Q: What is the target, and where does the binder sit?

A: It is the nucleoid-associated protein CMJ40_04530 from a Phycisphaerae bacterium. The site is a methionine-rich, largely hydrophobic stretch of helices and loops, contacted by a 63-residue, three-helix minibinder. Every structure and outcome here is predicted, not measured.

Q: The target sequence is: MMFDGLKNMAGMASMMKDLPKMQARLEQMKQELSSIRVEAETGGGAVRVIATGDMNVESVKIDPAMMASLVNADSPDDHRMAEELVAGAVRAAMERAREAAKTHLSNAASEMGLPIPPGGLLGP

The starting binder is: PSEFFEEAEREFAEFLRENGFDDEEFEDFLKRSGVEFSDELDSEEFQNMLVLLIVQFELRRRR

Folding the sequences together gives this model.
Amino acid sequence: MMFDGLKNMAGMASMMKDLPKMQARLEQMKQELSSIRVEAETGGGAVRVIATGDMNVESVKIDPAMMASLVNADSPDDHRMAEELVAGAVRAAMERAREAAKTHLSNAASEMGLPIPPGGLLGP
Amino acid sequence: PSEFFEEAEREFAEFLRENGFDDEEFEDFLKRSGVEFSDELDSEEFQNMLVLLIVQFELRRRR
């Protein structure tokens, strides 16, 4: 069996009868996640990143004056520090987006009356 | 029953591909997750749980 975890005959039969309904539910959930926005900053605001609950980076904004106060563009070590500030902001924003998505999915499962394992619906 | 599940799996794999998901990667995701659907779930609960798992799979894929 390719999908061994899906051994529920009634559910599989129902799914096969109404794939368009299932597709619509999938699209609705994706849309809900895409409307969730989170933000993270590094360098005291020198880098600001906005990410969405469907795990996309929406924007990266660098304040030129604040960045210039932290790094010298002519220095290789300062250049690497600037790159690390960007990476840090992206990583933090993505962590926050994942947490917001987990909360949204947990709430959706609860609203649907679905059984939730003791460790929660979502692992990572 | 074997022919039923084989047909259902084929249709589901095609559904995944039509929606931009790799069916083999989703199969691996299910195996690693250890998720097993309860026989006590009705068909509506089964579909809803499956949708949530597909969304979770997509989120993990994007890291």

Give a verdict on F5W, E27D, D39N and L59F: tighter, looser or the same predicted binding?

A: The same. Binder Trp5 trades target Met1 for Lys7, Asn8 and Met12, while Phe59 keeps leucine's contacts and adds target Met55. The larger rings bring no net gain, so the start remains the working design.

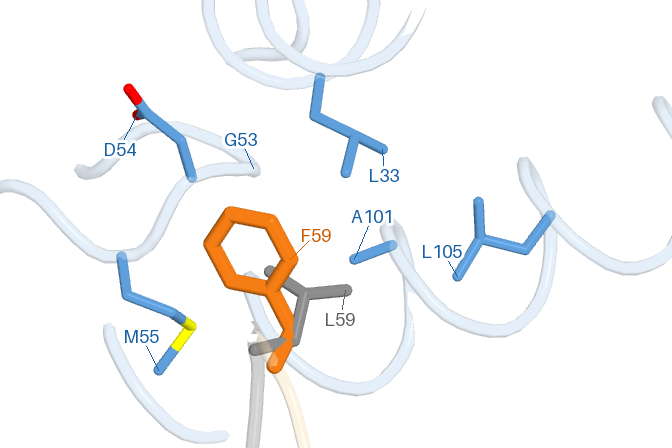
L59F near target Leu33, Asp54 and Met55, with the old side chain gray, the new one orange and target residues blue. The close-ups each come from a single predicted structure, whose polar contacts are dashed; the text follows the consensus of the predictions, so the two can differ.

Q: Do E27A, V35I, V55A and Q56A improve predicted affinity?

A: No, it holds steady. Binder Ala55 loses target Met29, while Ala56 adds target Leu121 and Ile35 reaches target Pro117. Losses and gains may cancel.

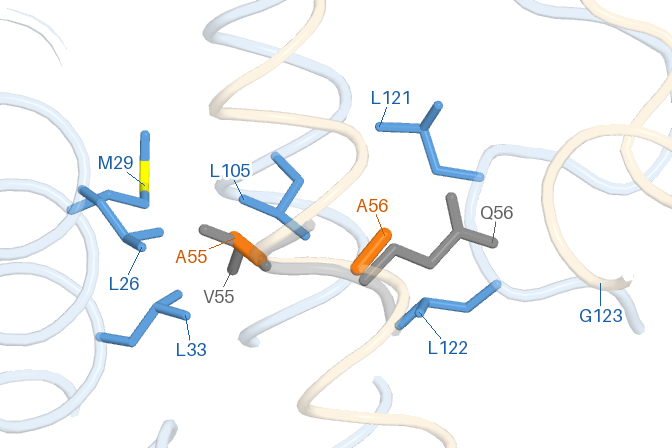
Q56A and V55A near target Met29, Leu105, Leu121 and Leu122.

Q: Do L52E and R60S reduce predicted affinity?

A: No, they leave it about as is. Binder residue 52 shifts from target Ala109 and Leu121 to Leu105 and Ile116. Charge among hydrophobic residues is usually costly, but new binder contacts with target Leu121 may compensate.

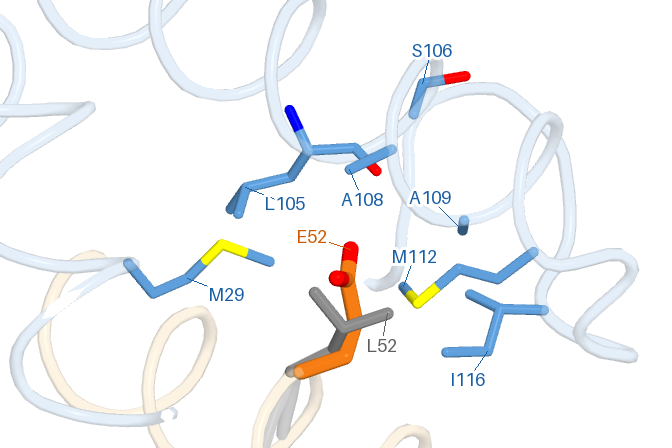
L52E near target Leu105, Ala109 and Ile116.

Q: Should F26L and V51F make the binder stick better?

A: No, predicted binding worsens. Binder Phe51 adds target Met29 and Met112, but Leu26 only grazes target Phe3, where phenylalanine had nestled. Binder Glu9 also loses its hold there. Either lost aromatic packing or extra bulk could be responsible.

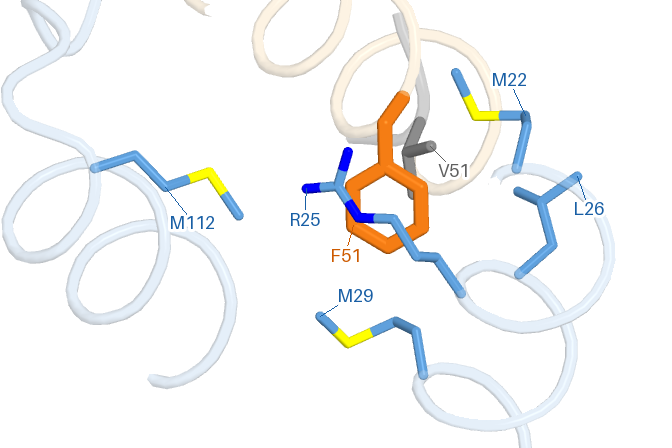
V51F near target Met22, Arg25, Leu26, Met29 and Met112.

Q: Should the F15L, F26I, Q56F and L59Y variant bind worse than the working design?

A: Yes, far worse, with no reliable placement of the binder. It removes the rings that lay against target Leu19, Met22 and Phe3 and enlarges two helix 3 residues, so the cause is unresolved.

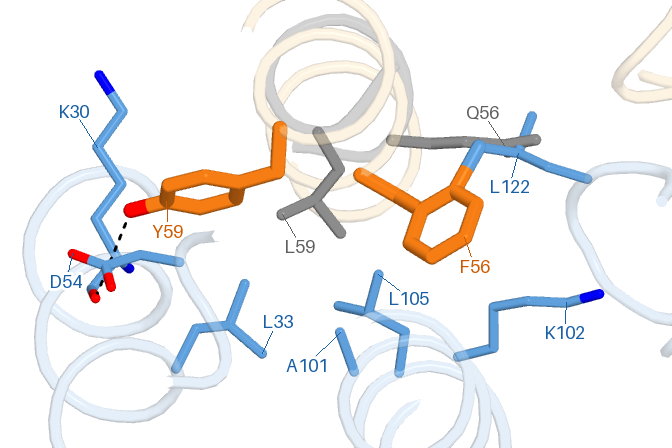
L59Y and Q56F near target Leu33, Asp54 and Leu122.

Q: What is the prediction for F15M, F46T, M49F and V51L: tighter, looser or the same?

A: Much looser. Binder Met15 loses target Leu19 and Met22, Leu51 also loses Met22, and small, polar Thr46 gives up packing around target Leu6 and Met12. Binder Phe49 gains target Leu114 and Leu121, apparently too little to offset the lost hydrophobic cover.

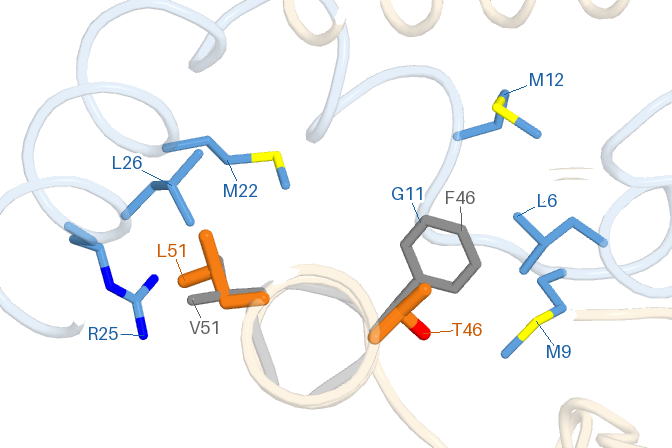
V51L and F46T near target Leu6, Met12, Met22 and Leu26.

Q: Is affinity expected to improve with E27D, D39R, E44S and L52M?

A: No, it is steady. Flexible binder Met52 additionally reaches target Met29, Ala108 and Met112, and Arg39 hydrogen-bonds to the backbone of target Gly113. Binder Ser44, however, forfeits the salt bridge to target Arg25.

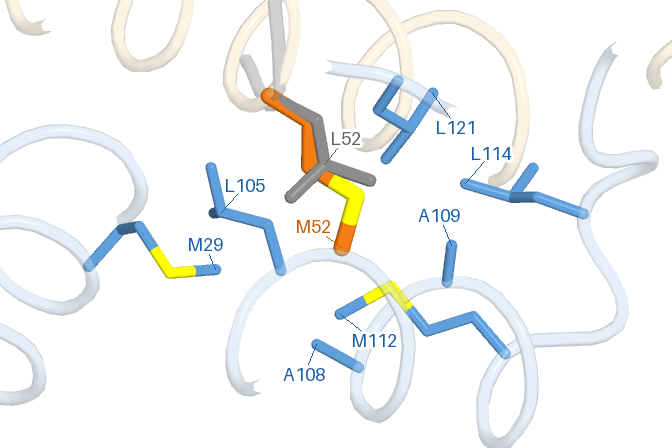
L52M near target Met29, Ala108, Ala109 and Met112.

Q: Do E27Y, E36R, E44V and R62K lower the computed affinity?

A: No, it hardly moves. Binder Tyr27 lies against target Met1, Phe3 and Leu6, but binder Glu9 and Phe12 lose Phe3, suggesting an exchange of contacts. The salt bridge to target Arg25 again seems dispensable.

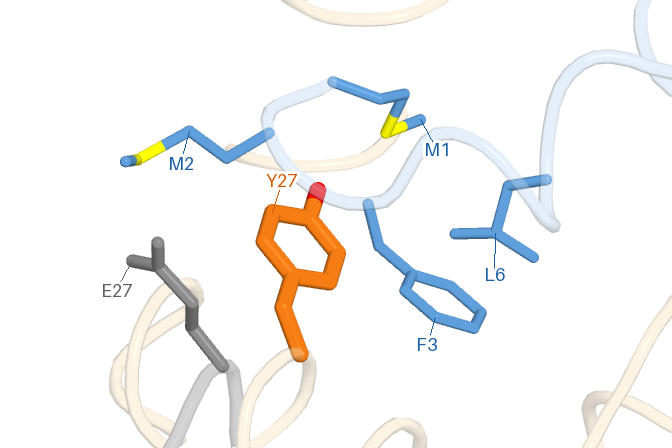
E27Y near target Met1, Met2, Phe3 and Leu6.

Q: Should E9V and L59M help the binder stick?

A: No, predicted binding stays roughly where it was. Binder Val9 still touches target Met2 and Phe3 without glutamate's hydrogen bonds to their backbone, so those look optional. Binder Met59 swaps target Asp54 for Ala101.

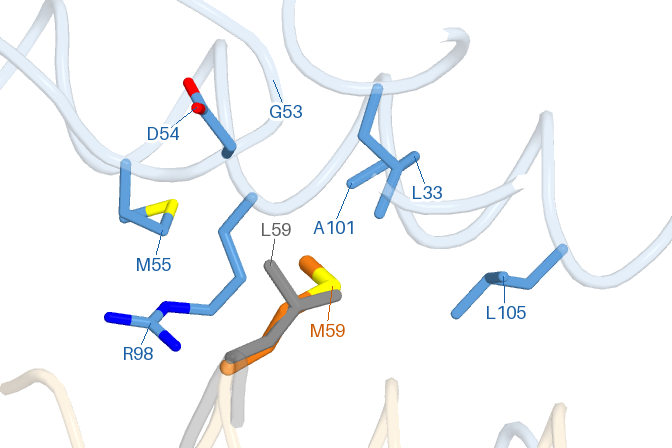
L59M near target Leu33, Asp54 and Ala101.

Q: Should E27A, F46L, M49Q and R60E bind worse than the working design?

A: No, this variant should bind better, and becomes the working design. Binder Leu46 packs against target Gly11 and Met15, whereas phenylalanine met Leu6, Asn8, Gly11 and Met12. Binder Gln49 settles against target Leu114, Ala27 keeps its contacts, and Glu60 stays peripheral. Leucine may fit this methionine-rich helix better, but no mutation is isolated.

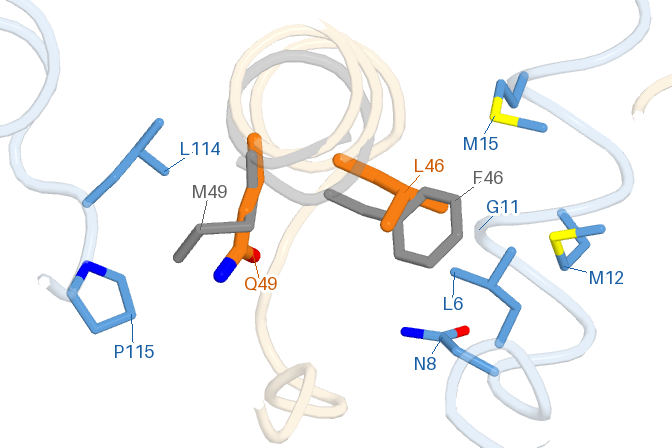
F46L and M49Q near target Gly11, Met12, Met15 and Leu114.

Q: Are F26N and Q47I predicted to give tighter, looser or unchanged binding?

A: Far looser, and the complex has no dependable arrangement. Binder Gln47 had hydrogen-bonded to the backbone of target Met15 and Asp18, which isoleucine's side chain cannot do. Polar Asn26 also removes an aromatic partner of target Phe3. Either could matter.

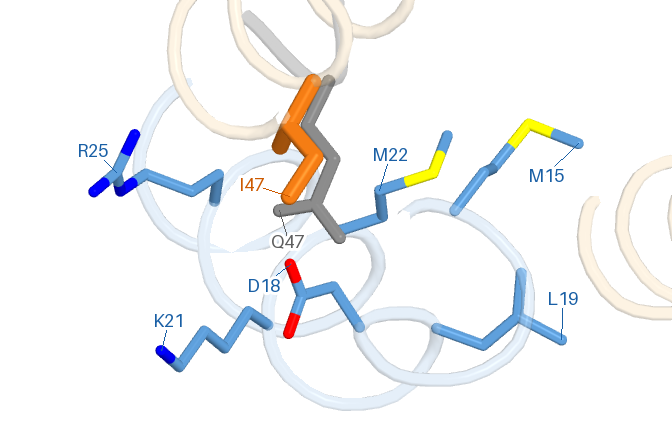
Q47I near target Met15, Asp18 and Met22.

Q: Do F12I, A27I, V55L and L59V improve modelled affinity?

A: No, it drops. Binder Leu55 and Val59 gain contacts, but Ile12 loses target Leu6 and Met22, and binder residues 16 and 27 let go of target Phe3. Looser packing around the target's N-terminus is a plausible cause.

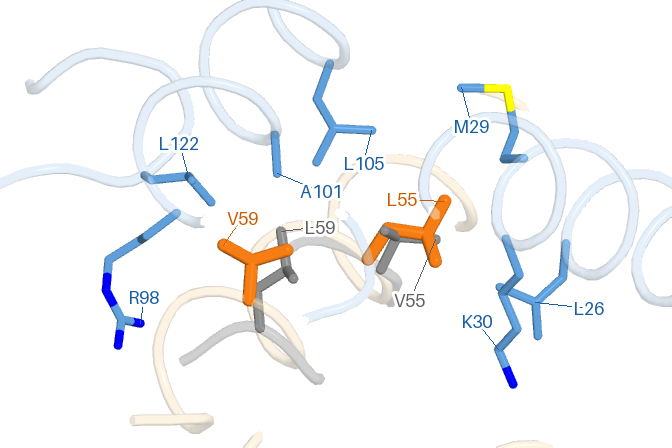
L59V and V55L near target Met29, Arg98, Ala101 and Leu105.

Q: Do E11K and E45D reduce expected affinity?

A: No, they leave it about as is. Binder residue 11 rests on target Met16 with either charge, probably through its carbon chain. Binder Asp45 moves against target Leu114.

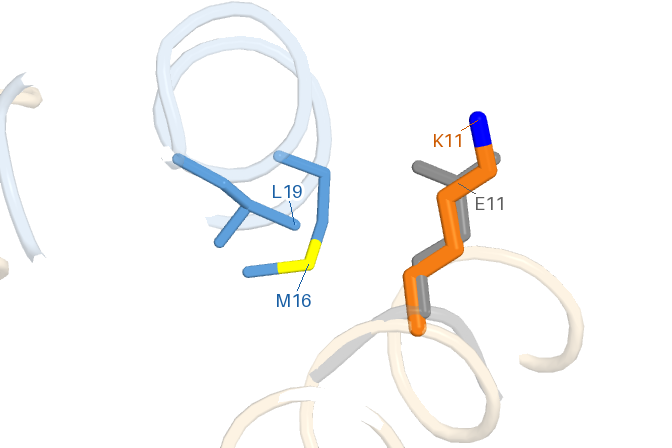
E11K near target Met16 and Leu19.

Q: Should E60H and R62S make it stick better?

A: No, predicted binding is similar. Binder residue 60 goes from marginal contact to none that lasts, and Ser62 loses arginine's hydrogen bond to the backbone of target Asp54. This edge appears forgiving.

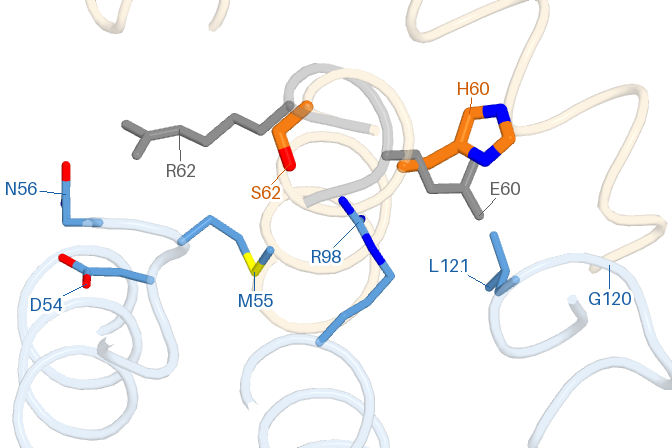
R62S and E60H near target Asp54, Met55 and Arg98.

Q: Should the V35I and Q56A variant bind worse than the working design?

A: No, it should bind better, and both mutations carry forward. Binder Ala56 loses a hydrogen bond to the backbone of target Leu121 but still packs on Leu121 and Leu122. Binder Ile35 leaves target Pro117. Meanwhile, binder Gln49 and Leu52 gain target Met112, and Leu53 gains target Leu114, so helix 3 may seat more closely. The pair gave no gain in the second step, alongside E27A and V55A, so context seems to matter.

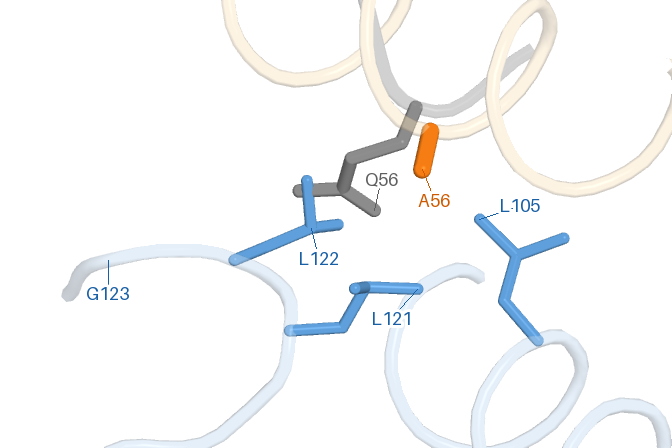
Q56A near target Leu105, Leu121 and Leu122.

Q: What is the predicted verdict on S38A, D39P, S43A and L52V: tighter, looser or the same?

A: The same. Binder Pro39 loses a backbone hydrogen bond to target Asn8, and shorter Val52 keeps target Met112 while releasing Met29, Ala108 and Ala109. The contacts do not explain why this costs so little.

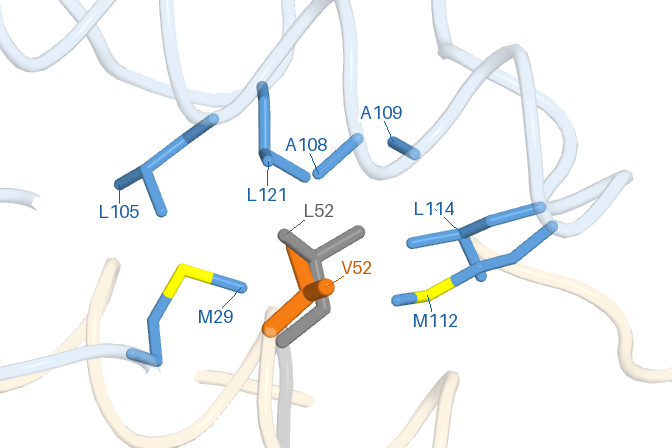
L52V near target Met29, Ala109 and Met112.

Q: Do F15I and Q49R improve predicted affinity?

A: No, it drops sharply. Binder Phe15 spanned target Leu19, Met22, Gln23 and Leu26, whereas isoleucine merely brushes that patch. Binder Arg49 loses target Met112. The lost ring is the likelier cause, since every variant lacking it fares badly, though always with other mutations.

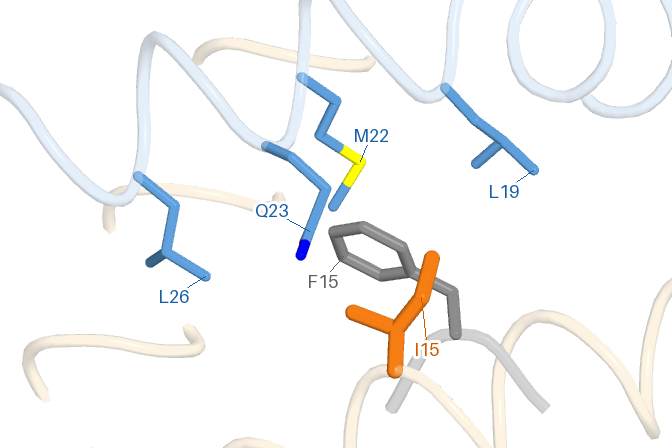
F15I near target Leu19, Met22, Gln23 and Leu26.

Q: Do E11A and L52V reduce computed affinity?

A: No, it stays level. Binder Ala11 still touches target Met16. Binder Val52 again keeps only target Met112, while neighbouring Val51 picks up target Met29, perhaps compensating.

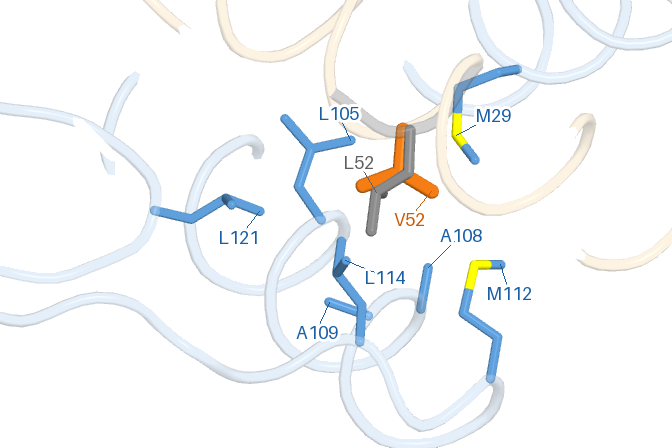
L52V near target Met29, Ala108 and Met112.

Q: Should E9K, F12H, A13V and F29E make the binder stick better?

A: No, predicted binding is far worse, with no trustworthy pose. Binder Glu9, Phe12 and Ala13 all contacted target Phe3, and a reversed charge, a polar ring and added bulk may together disrupt that cluster. Binder Phe29 hardly touched the target, so glutamate there might instead disturb the binder's fold.

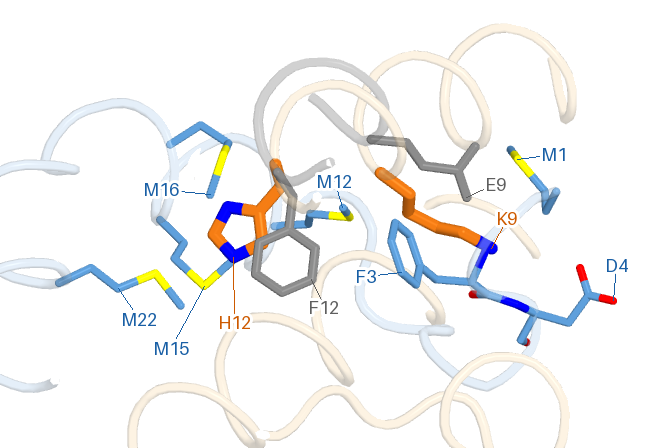
F12H and E9K laid onto the earlier design's pose, near target Met1, Phe3, Met12 and Met16.

Q: Which design is best overall?

A: The one carrying E27A, V35I, F46L, M49Q, Q56A and R60E. It is predicted to bind far better than the start, with a confidently modelled interface.

Its sequence is: PSEFFEEAEREFAEFLRENGFDDEEFADFLKRSGIEFSDELDSEELQNQLVLLIVAFELERRR

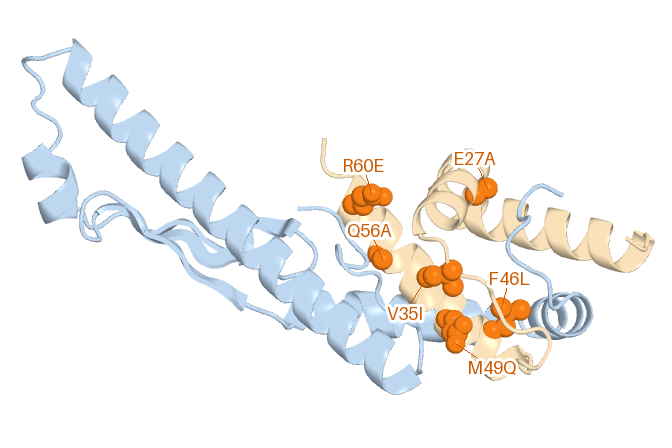
The whole final complex, with the target pale blue, the binder pale orange and side chains that differ from the start as orange spheres.

Q: What does this target want from a binder?

A: The predictions favor broad hydrophobic cover. On the binder, keep aromatic Phe12 and Phe26 against target Phe3, and Phe15 across target Leu19, Met22 and Leu26. Along helix 3, they favor Leu46 against target Met12 and Met15, Gln47 for hydrogen bonds to the target backbone, compact Val51 by target Met22, and small Ala56 by target Leu121 and Leu122, with Gln49 against target Met112 and Leu114.

Binder positions 11, 44, 52, 60 and 62 tolerate varied side chains, and extra contacts alone do not ensure better predicted binding. Avoid shrinking the aromatics at binder positions 12, 15 and 26 or making them polar, and be wary of bulk at 51 or a nonpolar residue at 47. These preferences are inferences, since the mutations always came in groups.